Mutating a nanobody against a Roseateles 2'-5' RNA ligase family protein

A phenylalanine in the target's N-terminal loop stands out at this site, surrounded by the binder's aromatic rings. The target is a 2'-5' RNA ligase family protein from Roseateles, and the binder is a nanobody. All structures and binding effects described here are computed, and none is measured.

Target sequence: MSQRPDKFTDRLFFALRPDAAALASIQAACERLRAEQGLLGQPLKAEDLHITLHHLGDFVRFPTALADKAMAAAATVAAPAFEITLDQAASFKRRTVKNQPCVLLAGGAGLAALKAFHGQLSAALKAVDLYRYASFTPHLTLLHDAIAVEQQPVEPIRWAADEFVLVNTRLGTAEHEVLGRWPLAQQ

Starting nanobody: QVQLVESGGGSVQAGGSLRLSCAASGYTDRLIVMGWFRQAPGKEREGVAALFLGNGATYYADSVKGRFTVSLDNAKNTVYLQMNSLKPEDTALYYCAAKDPRNPEGDFWDDPDYWGQGTQVTVSA

Folding the sequences together gives this model.
């Protein structure tokens, strides 16, 4: 009797979240792209809009020990606040035709600072054996659609990244819980 | 683009062993989980084993626990499936699959982002 593995119920990741003004601009850009490109995919909800810094994993139950390690590592990070600019739209191609992530890509003068911060968080996570990845293409997912959007400029959307968060997503209900937040220093 | 290429399939007698390989290329350092599915003739594709690349956690279908081991060669971006004590019921086309953290919908077992082309494993009585 063949059985599939247990279904994952929890997803943990570190993220940056847009401020209220940026969120409104992101939703407007999504609406324009949907209209112009003929996209039918449902836009992500406002509370689901984020830039992922690190995915820590999917789990069959909440990983208390791993979450504690991740939060302890995050607490060691001291980094300045920086500007995020989203200034291009694109799709990340997949092998299937039904689920192409349509994203806004980070760019502009603040991109180097964002990548440097990602590197600091990566090093803190590596110190507790939670990170094995090196490259980082910062983006914010708008929706999924069968139609792929060619990379193209959009009117820039900017905000100050002044905190980062650890999020748990309940995969069955798509509910998010912020497990911790850490400020980025103005100085 | 991520590409997954399986190898190591073949024919073996019951009780034997095979080792499957899945080499990932492209932007593979953003993957969070890689694993194996199989499809026997006349059956639906089913999950077999998975490994989370960030923390090393492994998951197995009950039918293969204790016999199959999934592992990673991080330097080669290659995931292996060591299959021991093979049974005729393990005969199937084996697929490598992966999940990209940039696509948060679904979990690995229901909606992997990338698939290989498959490698045949045949276990004779």
């Amino acid at each position: 009797m063949s059985q599939r593995p247990d279904k994952f119920t929890d997803r943990l990741f570190f993220a940056l979240r847009p401020d209220a003004a940026a969120l409104a601009s992101i939703q407007a850009a999504c609406e324009r792209l949907r209209a112009e490109q003929g996209l039918l995919g449902q836009p992500l909800k406002a509370e689901d809009l984020h830039i992922t810094l690190h995915h820590l994993g999917d789990f069959v139950r909440f990983p208390t020990a791993l979450a504690d390690k991740a939060m302890a590592a995050a607490a060691t990070v001291a980094a300045p606040a920086f500007e995020i600019t989203l200034d291009q739209a694109a799709s990340f191609k997949r092998r299937t035709v039904k689920n192409q992530p349509c994203v806004l890509l980070a760019g502009g003068a603040g991109l180097a600072a964002l990548k440097a911060f990602h590197g600091q968080l990566s090093a803190a996570l590596k110190a507790v054996d939670l990170y094995r990845y090196a490259s980082f293409t910062p983006h914010l997912t708008l929706l999924h659609d069968a139609i792929a959007v060619e990379q193209q400029p959009v009117e820039p959307i900017r905000w100050a990244a002044d905190e980062f968060v650890l999020v748990n997503t309940r995969l069955g209900t798509a509910e998010h819980e912020v497990l911790g937040r850490w400020p980025l220093a103005q100085q | 683009q991520v590409q997954l290429v399986e190898s190591g399939g073949g024919s073996v007698q019951a009780g034997g062993s095979l080792r499957l390989s899945c080499a990932a290329s492209g932007y593979t350092d953003r993957l969070i989980v890689m694993g194996w599915f199989r499809q026997a003739p006349g059956k639906e594709r089913e999950g077999v084993a998975a490994l989370f690349l960030g923390n090393g956690a492994t998951y197995y279908a009950d039918s293969v626990k204790g016999r199959f081991t999934v592992s990673l060669d991080n330097a080669k971006n290659t995931v292996y499936l060591q299959m021991n004590s093979l049974k005729p019921e393990d005969t199937a086309l084996y697929y490598c699959a992966a999940k990209d953290p940039r696509n948060p919908e679904g979990d690995f077992w229901d909606d992997p982002d990338y698939w290989g082309q498959g490698t045949q494993v045949t276990v004779s009585a």

Numbering is sequential along each chain and follows no antibody scheme. Residues belong to the binder unless marked as the target's. Initially, F52, Y59 and W109 gather around target F8, while CDR3 aspartates form salt bridges with target R4, K7 and R94. Each variant is made from the running best and compared with it, beginning with this design.

1. Q: What do L31R in CDR1 and L53I in CDR2 do? A: They are predicted to impair binding and are dropped. L31 has no consistent target contact, while L53 hydrogen-bonds through its backbone to target R132. The variant cannot be placed reliably, so contacts do not explain the loss.

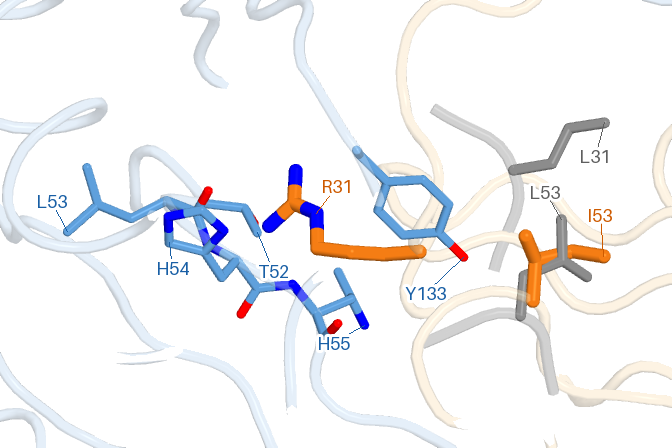
L31R and L53I overlaid on the earlier pose near target T52, L53, H54, H55 and Y133, with old side chains gray, new ones orange and target residues blue. Only one of the repeated predictions is pictured each time, with dashes for its possible hydrogen bonds; the text goes by what most predictions agree on, which may be fewer bonds.

2. Q: How does F52Y in CDR2 fare with K99L in CDR3? A: The pair is expected to reduce affinity, so the starting design stays. F52 lies against target F8, G57 and D58, and K99 sits near the like-charged target R94. Burying a hydroxyl may cost more than relieving that repulsion gains, but the new pose is uncertain.

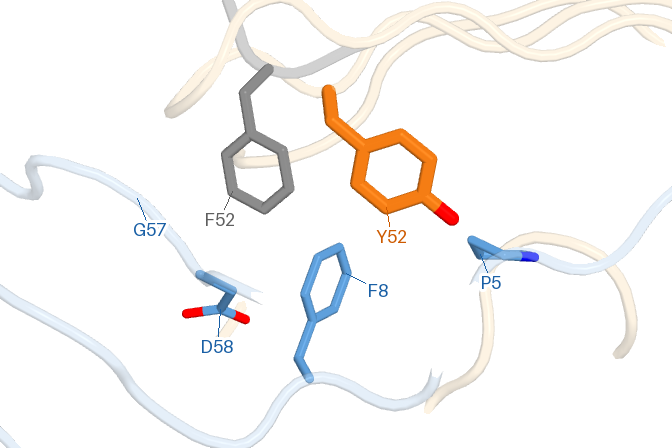
F52Y beside target P5, F8, G57 and D58.

3. Q: What follows from G54M in CDR2? A: It is predicted to improve binding greatly and becomes the running best. Glycine only grazes the target, whereas methionine rests against target L56, L130 and Y131. Its flexible, nonpolar side chain probably fills a hydrophobic space that glycine leaves empty.

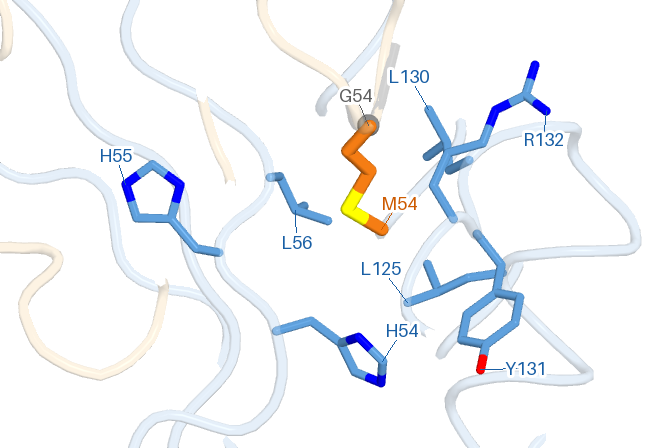
G54M among target H54, L56, L125, L130 and Y131.

4. Q: What happens with D107Q and P112V in CDR3? A: They are predicted to stabilize the complex, and both are kept. In the running best, D107 only brushes target K7 and F8, while the longer glutamine settles against them. Position 112 stays marginal to target V97, and D29 loses a hydrogen bond to target S135. The contacts point toward glutamine, though this variant cannot separate the mutations.

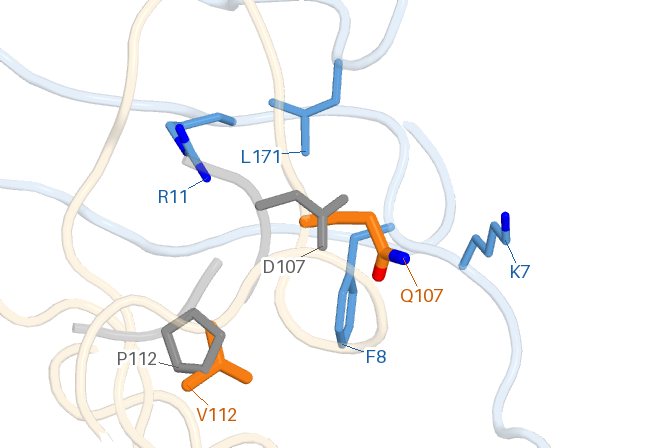
D107Q and P112V, with target K7, F8, R11 and L171.

5. Q: What about N55R in CDR2 with W109Y in CDR3? A: They are expected to reduce affinity sharply and are discarded. N55 hydrogen-bonds to the backbone of target L56 and touches target L66. W109 covers target P5 and F8 and hydrogen-bonds to the backbone of target D6. Either fit could be disrupted, but no dependable pose emerges.

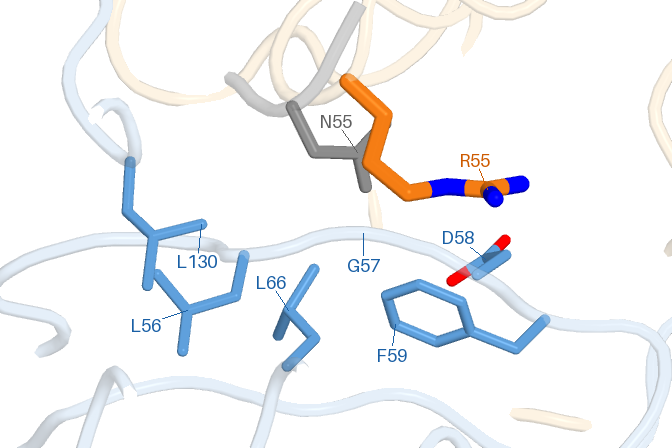
N55R near target L56, F59, L66 and L130.

6. Q: How do Y59R in CDR2 and Y114W in CDR3 fare? A: They are predicted to destabilize the complex severely, leaving the running best unchanged. Beforehand, Y59 meets target F8 and V60, and Y114 meets target R94. Arginine may suit the nonpolar patch poorly, although the variant's placement is unresolved.

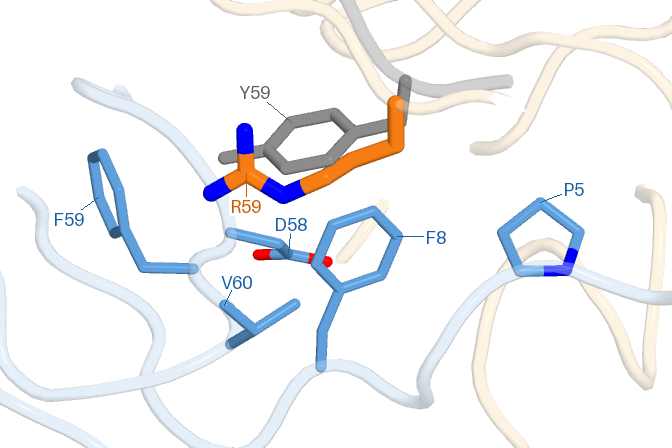
Y59R beside target P5, F8 and V60.

7. Q: What is the effect of W109I and D113Y in CDR3? A: The pair is predicted to impair binding greatly and is set aside. It removes both the ring lying on target P5 and F8 and the carboxylate paired with target R94. With no trustworthy new pose, either loss could be responsible.

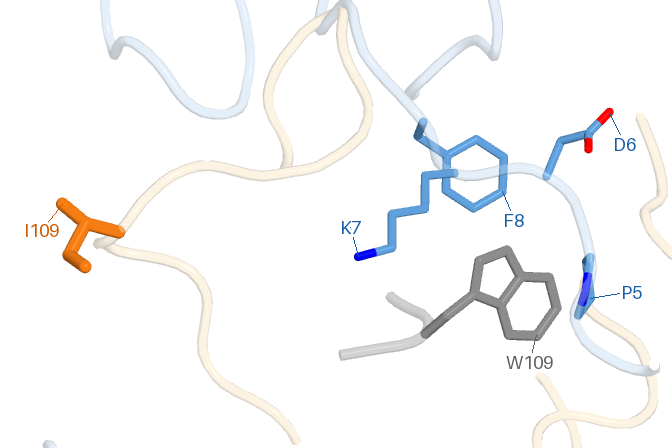
W109I overlaid on the earlier pose beside target P5, D6, K7 and F8.

8. Q: What comes of Y59L in CDR2 with G106H in CDR3? A: This variant is expected to reduce affinity substantially and is not kept. Leucine replaces the ring facing target F8 and V60, and histidine adds bulk where the G106 backbone hydrogen-bonds to target R11. Lost packing and crowding are both plausible, but the new contacts are uncertain.

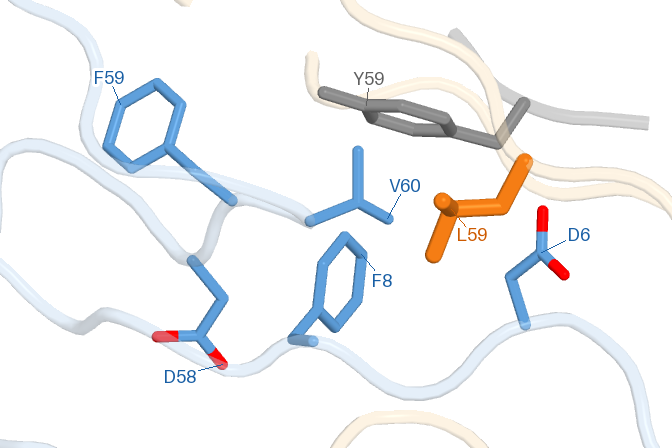
Y59L near target F8, D58, F59 and V60.

9. Q: What do F52P and L53W do in CDR2? A: They are predicted to destabilize the complex strongly and are dropped. Position 52 trades target F8, G57 and D58 for target F59, while W53 stays on target R132. Although I32 gains contacts, N55 loses its hold on target L56 and L66, and M54 leaves target H54, suggesting a distorted loop.

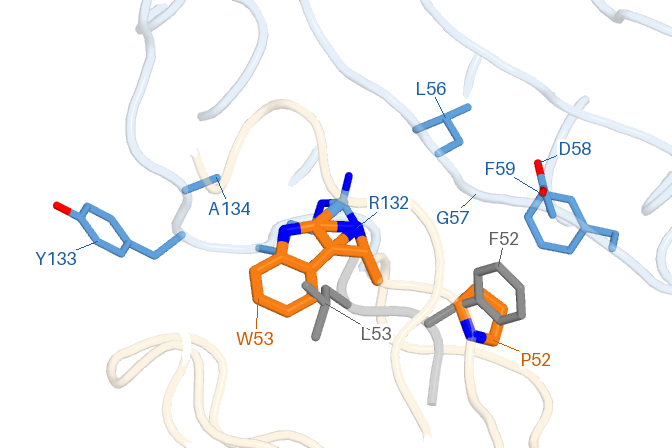
F52P and L53W with target G57, D58, F59 and R132.

10. Q: How does Y59G in CDR2 fare with D113E in CDR3? A: Together they are predicted to impair binding severely, so the running best stands. Glycine scarcely reaches target F8 and V60. Position 113 exchanges its salt bridge with target R94 for a hydrogen bond from its backbone to target T96. The whole binder shifts, obscuring each mutation's share.

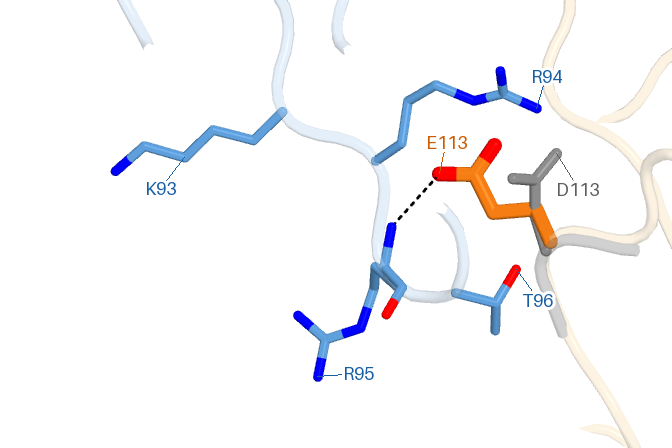
D113E near target R94, R95 and T96, with the old binder overlaid on the new pose.

11. Q: What results from D29L in CDR1 and R102Q in CDR3? A: They are expected to reduce affinity greatly, and neither is retained. Glutamine removes a positive charge near target R94 and contacts target F92 and T137. However, leucine loses D29's hydrogen bond to the backbone of target T137, and L53, N74 and N77 release target R132. These losses may outweigh the relief.

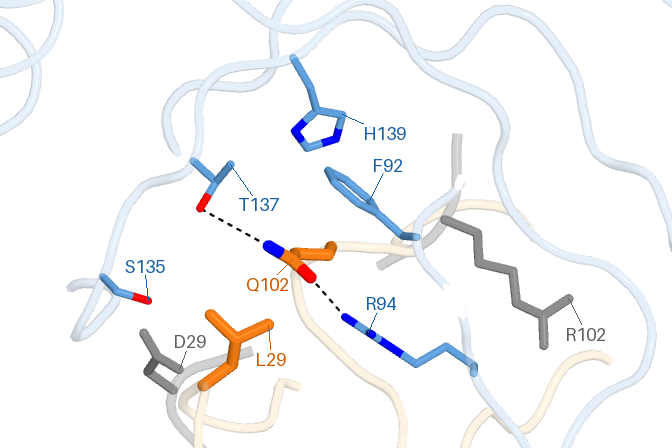
R102Q and D29L near target F92, R94, S135 and T137, with the old binder overlaid on the new pose.

12. Q: What does Y59K in CDR2 do alone? A: It is predicted to destabilize the complex greatly and is rejected. No reliable pose results, but this time the loss belongs to position 59. Target F8 and V60 probably favor a broad aromatic face, which arginine, leucine and glycine also lack.

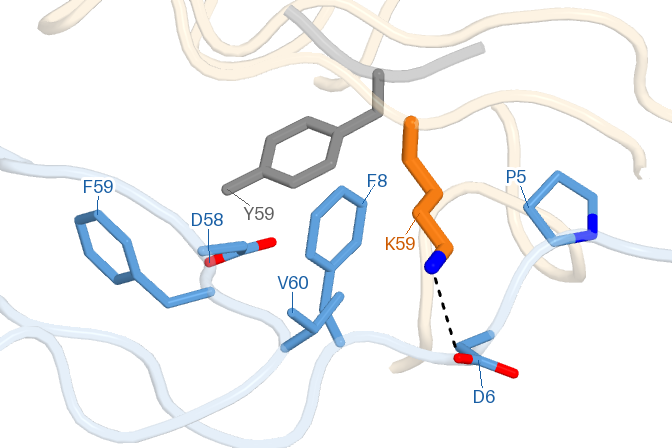
Y59K beside target F8, D58, F59 and V60.

13. Q: What about T28V in CDR1 with F52W in CDR2? A: The pair is expected to enhance affinity and joins the running best. Tryptophan keeps the contacts with target F8, G57 and D58 and adds target H55. Position 28 loses its backbone hydrogen bond to target R132 in this model. The larger ring is a plausible source of the gain, though it is not tested alone.

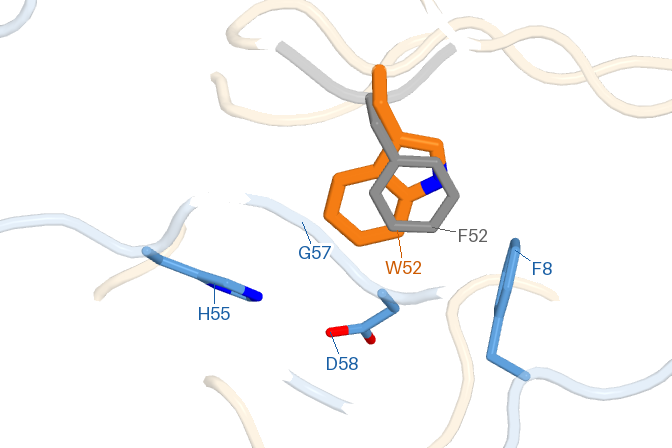
F52W among target F8, H55, G57 and D58.

14. Q: What happens when Q107D restores the original CDR3 residue? A: The reversion is predicted to impair binding, so Q107 stays. Both residues touch target F8 and hydrogen-bond to its backbone, but only glutamine also lies along target K7. Reach appears to matter more here than a charge opposite to the lysine's.

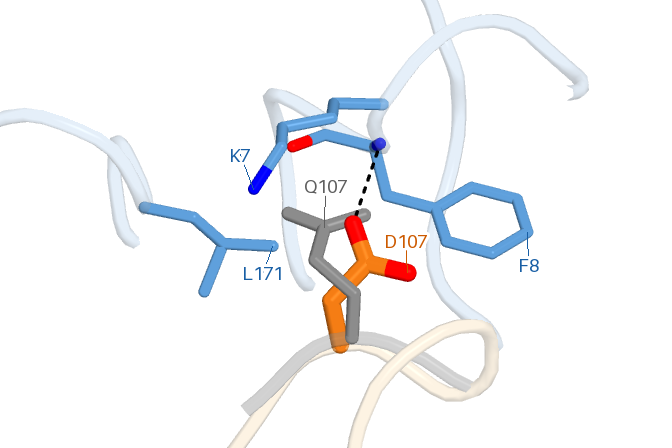
Q107D with target K7, F8 and L171.

15. Q: How do P101L and Y114W in CDR3 fare? A: They are predicted to stabilize the complex and are carried forward. Y114 has no lasting contact by now, whereas tryptophan leans on target R95, as aromatic rings often do with arginine. Position 101 remains peripheral, moving from target H55 toward target A134 and S135, and I32 and M54 give up some contact. Neither mutation is isolated, but the result suggests that Y59R drives the loss in variant 6.

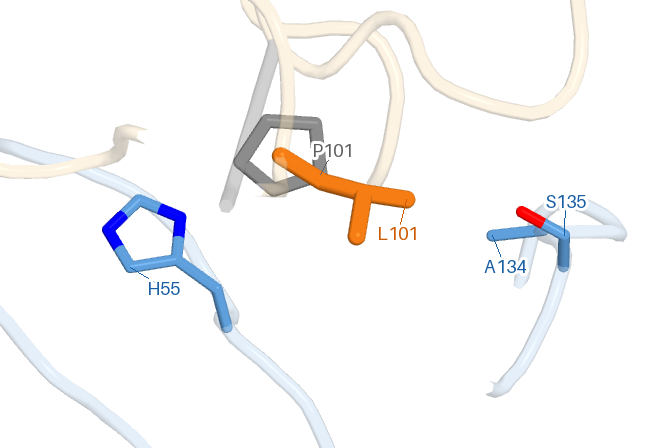
P101L near target H55, A134 and S135.

16. Q: What is the effect of W109N in CDR3? A: It is expected to reduce affinity sharply, so tryptophan remains. Asparagine merely skims target R4, D6 and F8, losing the packing on target P5 and F8 and the hydrogen bond to target D6. A61 also leaves target P5. Tryptophan's large ring and hydrogen-bond donor seem hard to replace, consistent with the tyrosine and isoleucine variants.

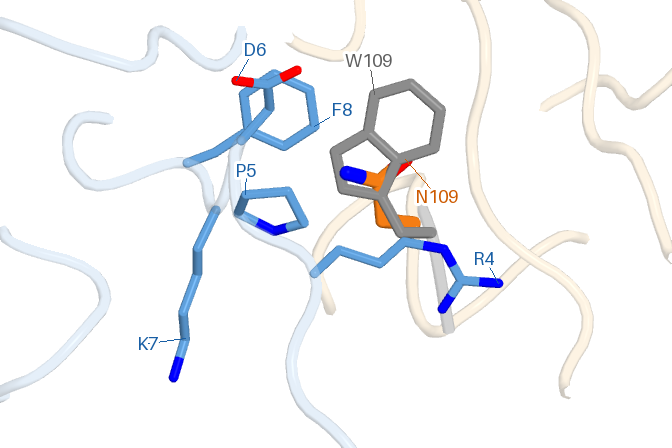
W109N beside target R4, P5, D6, K7 and F8.

17. Q: What do R102L and F108V do in CDR3? A: They are predicted to impair binding greatly and are dropped. Leucine still meets target F92, and valine engages target F8 more than F108 does, so the local contacts do not explain the result. Elsewhere, D29 loses its backbone hydrogen bond with target S135 and E105 leaves target H144, which may reflect altered loop shapes.

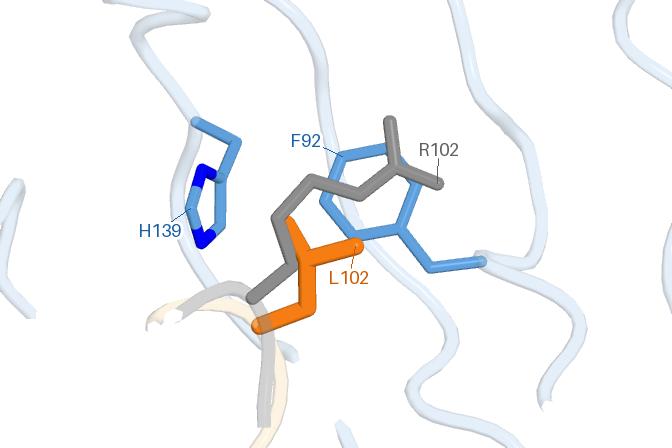
R102L beside target F92 and H139.

The overall best is variant 15, which carries T28V, F52W, G54M, P101L, D107Q, P112V and Y114W. Together these mutations are expected to enhance affinity greatly over the start, and the interface is modelled with confidence.

Final nanobody: QVQLVESGGGSVQAGGSLRLSCAASGYVDRLIVMGWFRQAPGKEREGVAALWLMNGATYYADSVKGRFTVSLDNAKNTVYLQMNSLKPEDTALYYCAAKDLRNPEGQFWDDVDWWGQGTQVTVSA

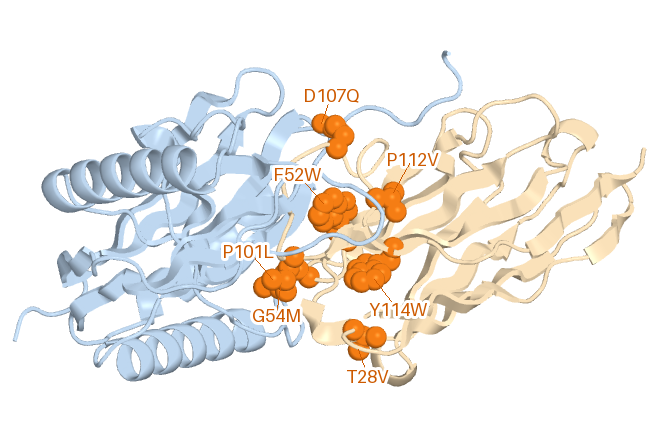
The final complex, with the target pale blue, the binder pale orange and side chains that differ from the start as orange spheres.

For this target, the predictions favor aromatic rings around target F8, especially Y59 and W109, with Q107 reaching along target K7. They also favor a nonpolar side chain, here M54, against target L56, L130 and Y131. Single mutations support each of these choices, whereas W52 and W114 have support only from pairs. Less directly, the predictions favor keeping the hydrogen bonds of D29 and N55, the compact G106 beside target R11, and the acidic D113 facing target R94.

They disfavor lysine and the other nonaromatic residues tried at 59, smaller side chains at 109 and, more tentatively, proline at 52. They also give no support to removing K99 or R102 merely because target R94 is nearby, since every pair that does so is predicted to impair binding.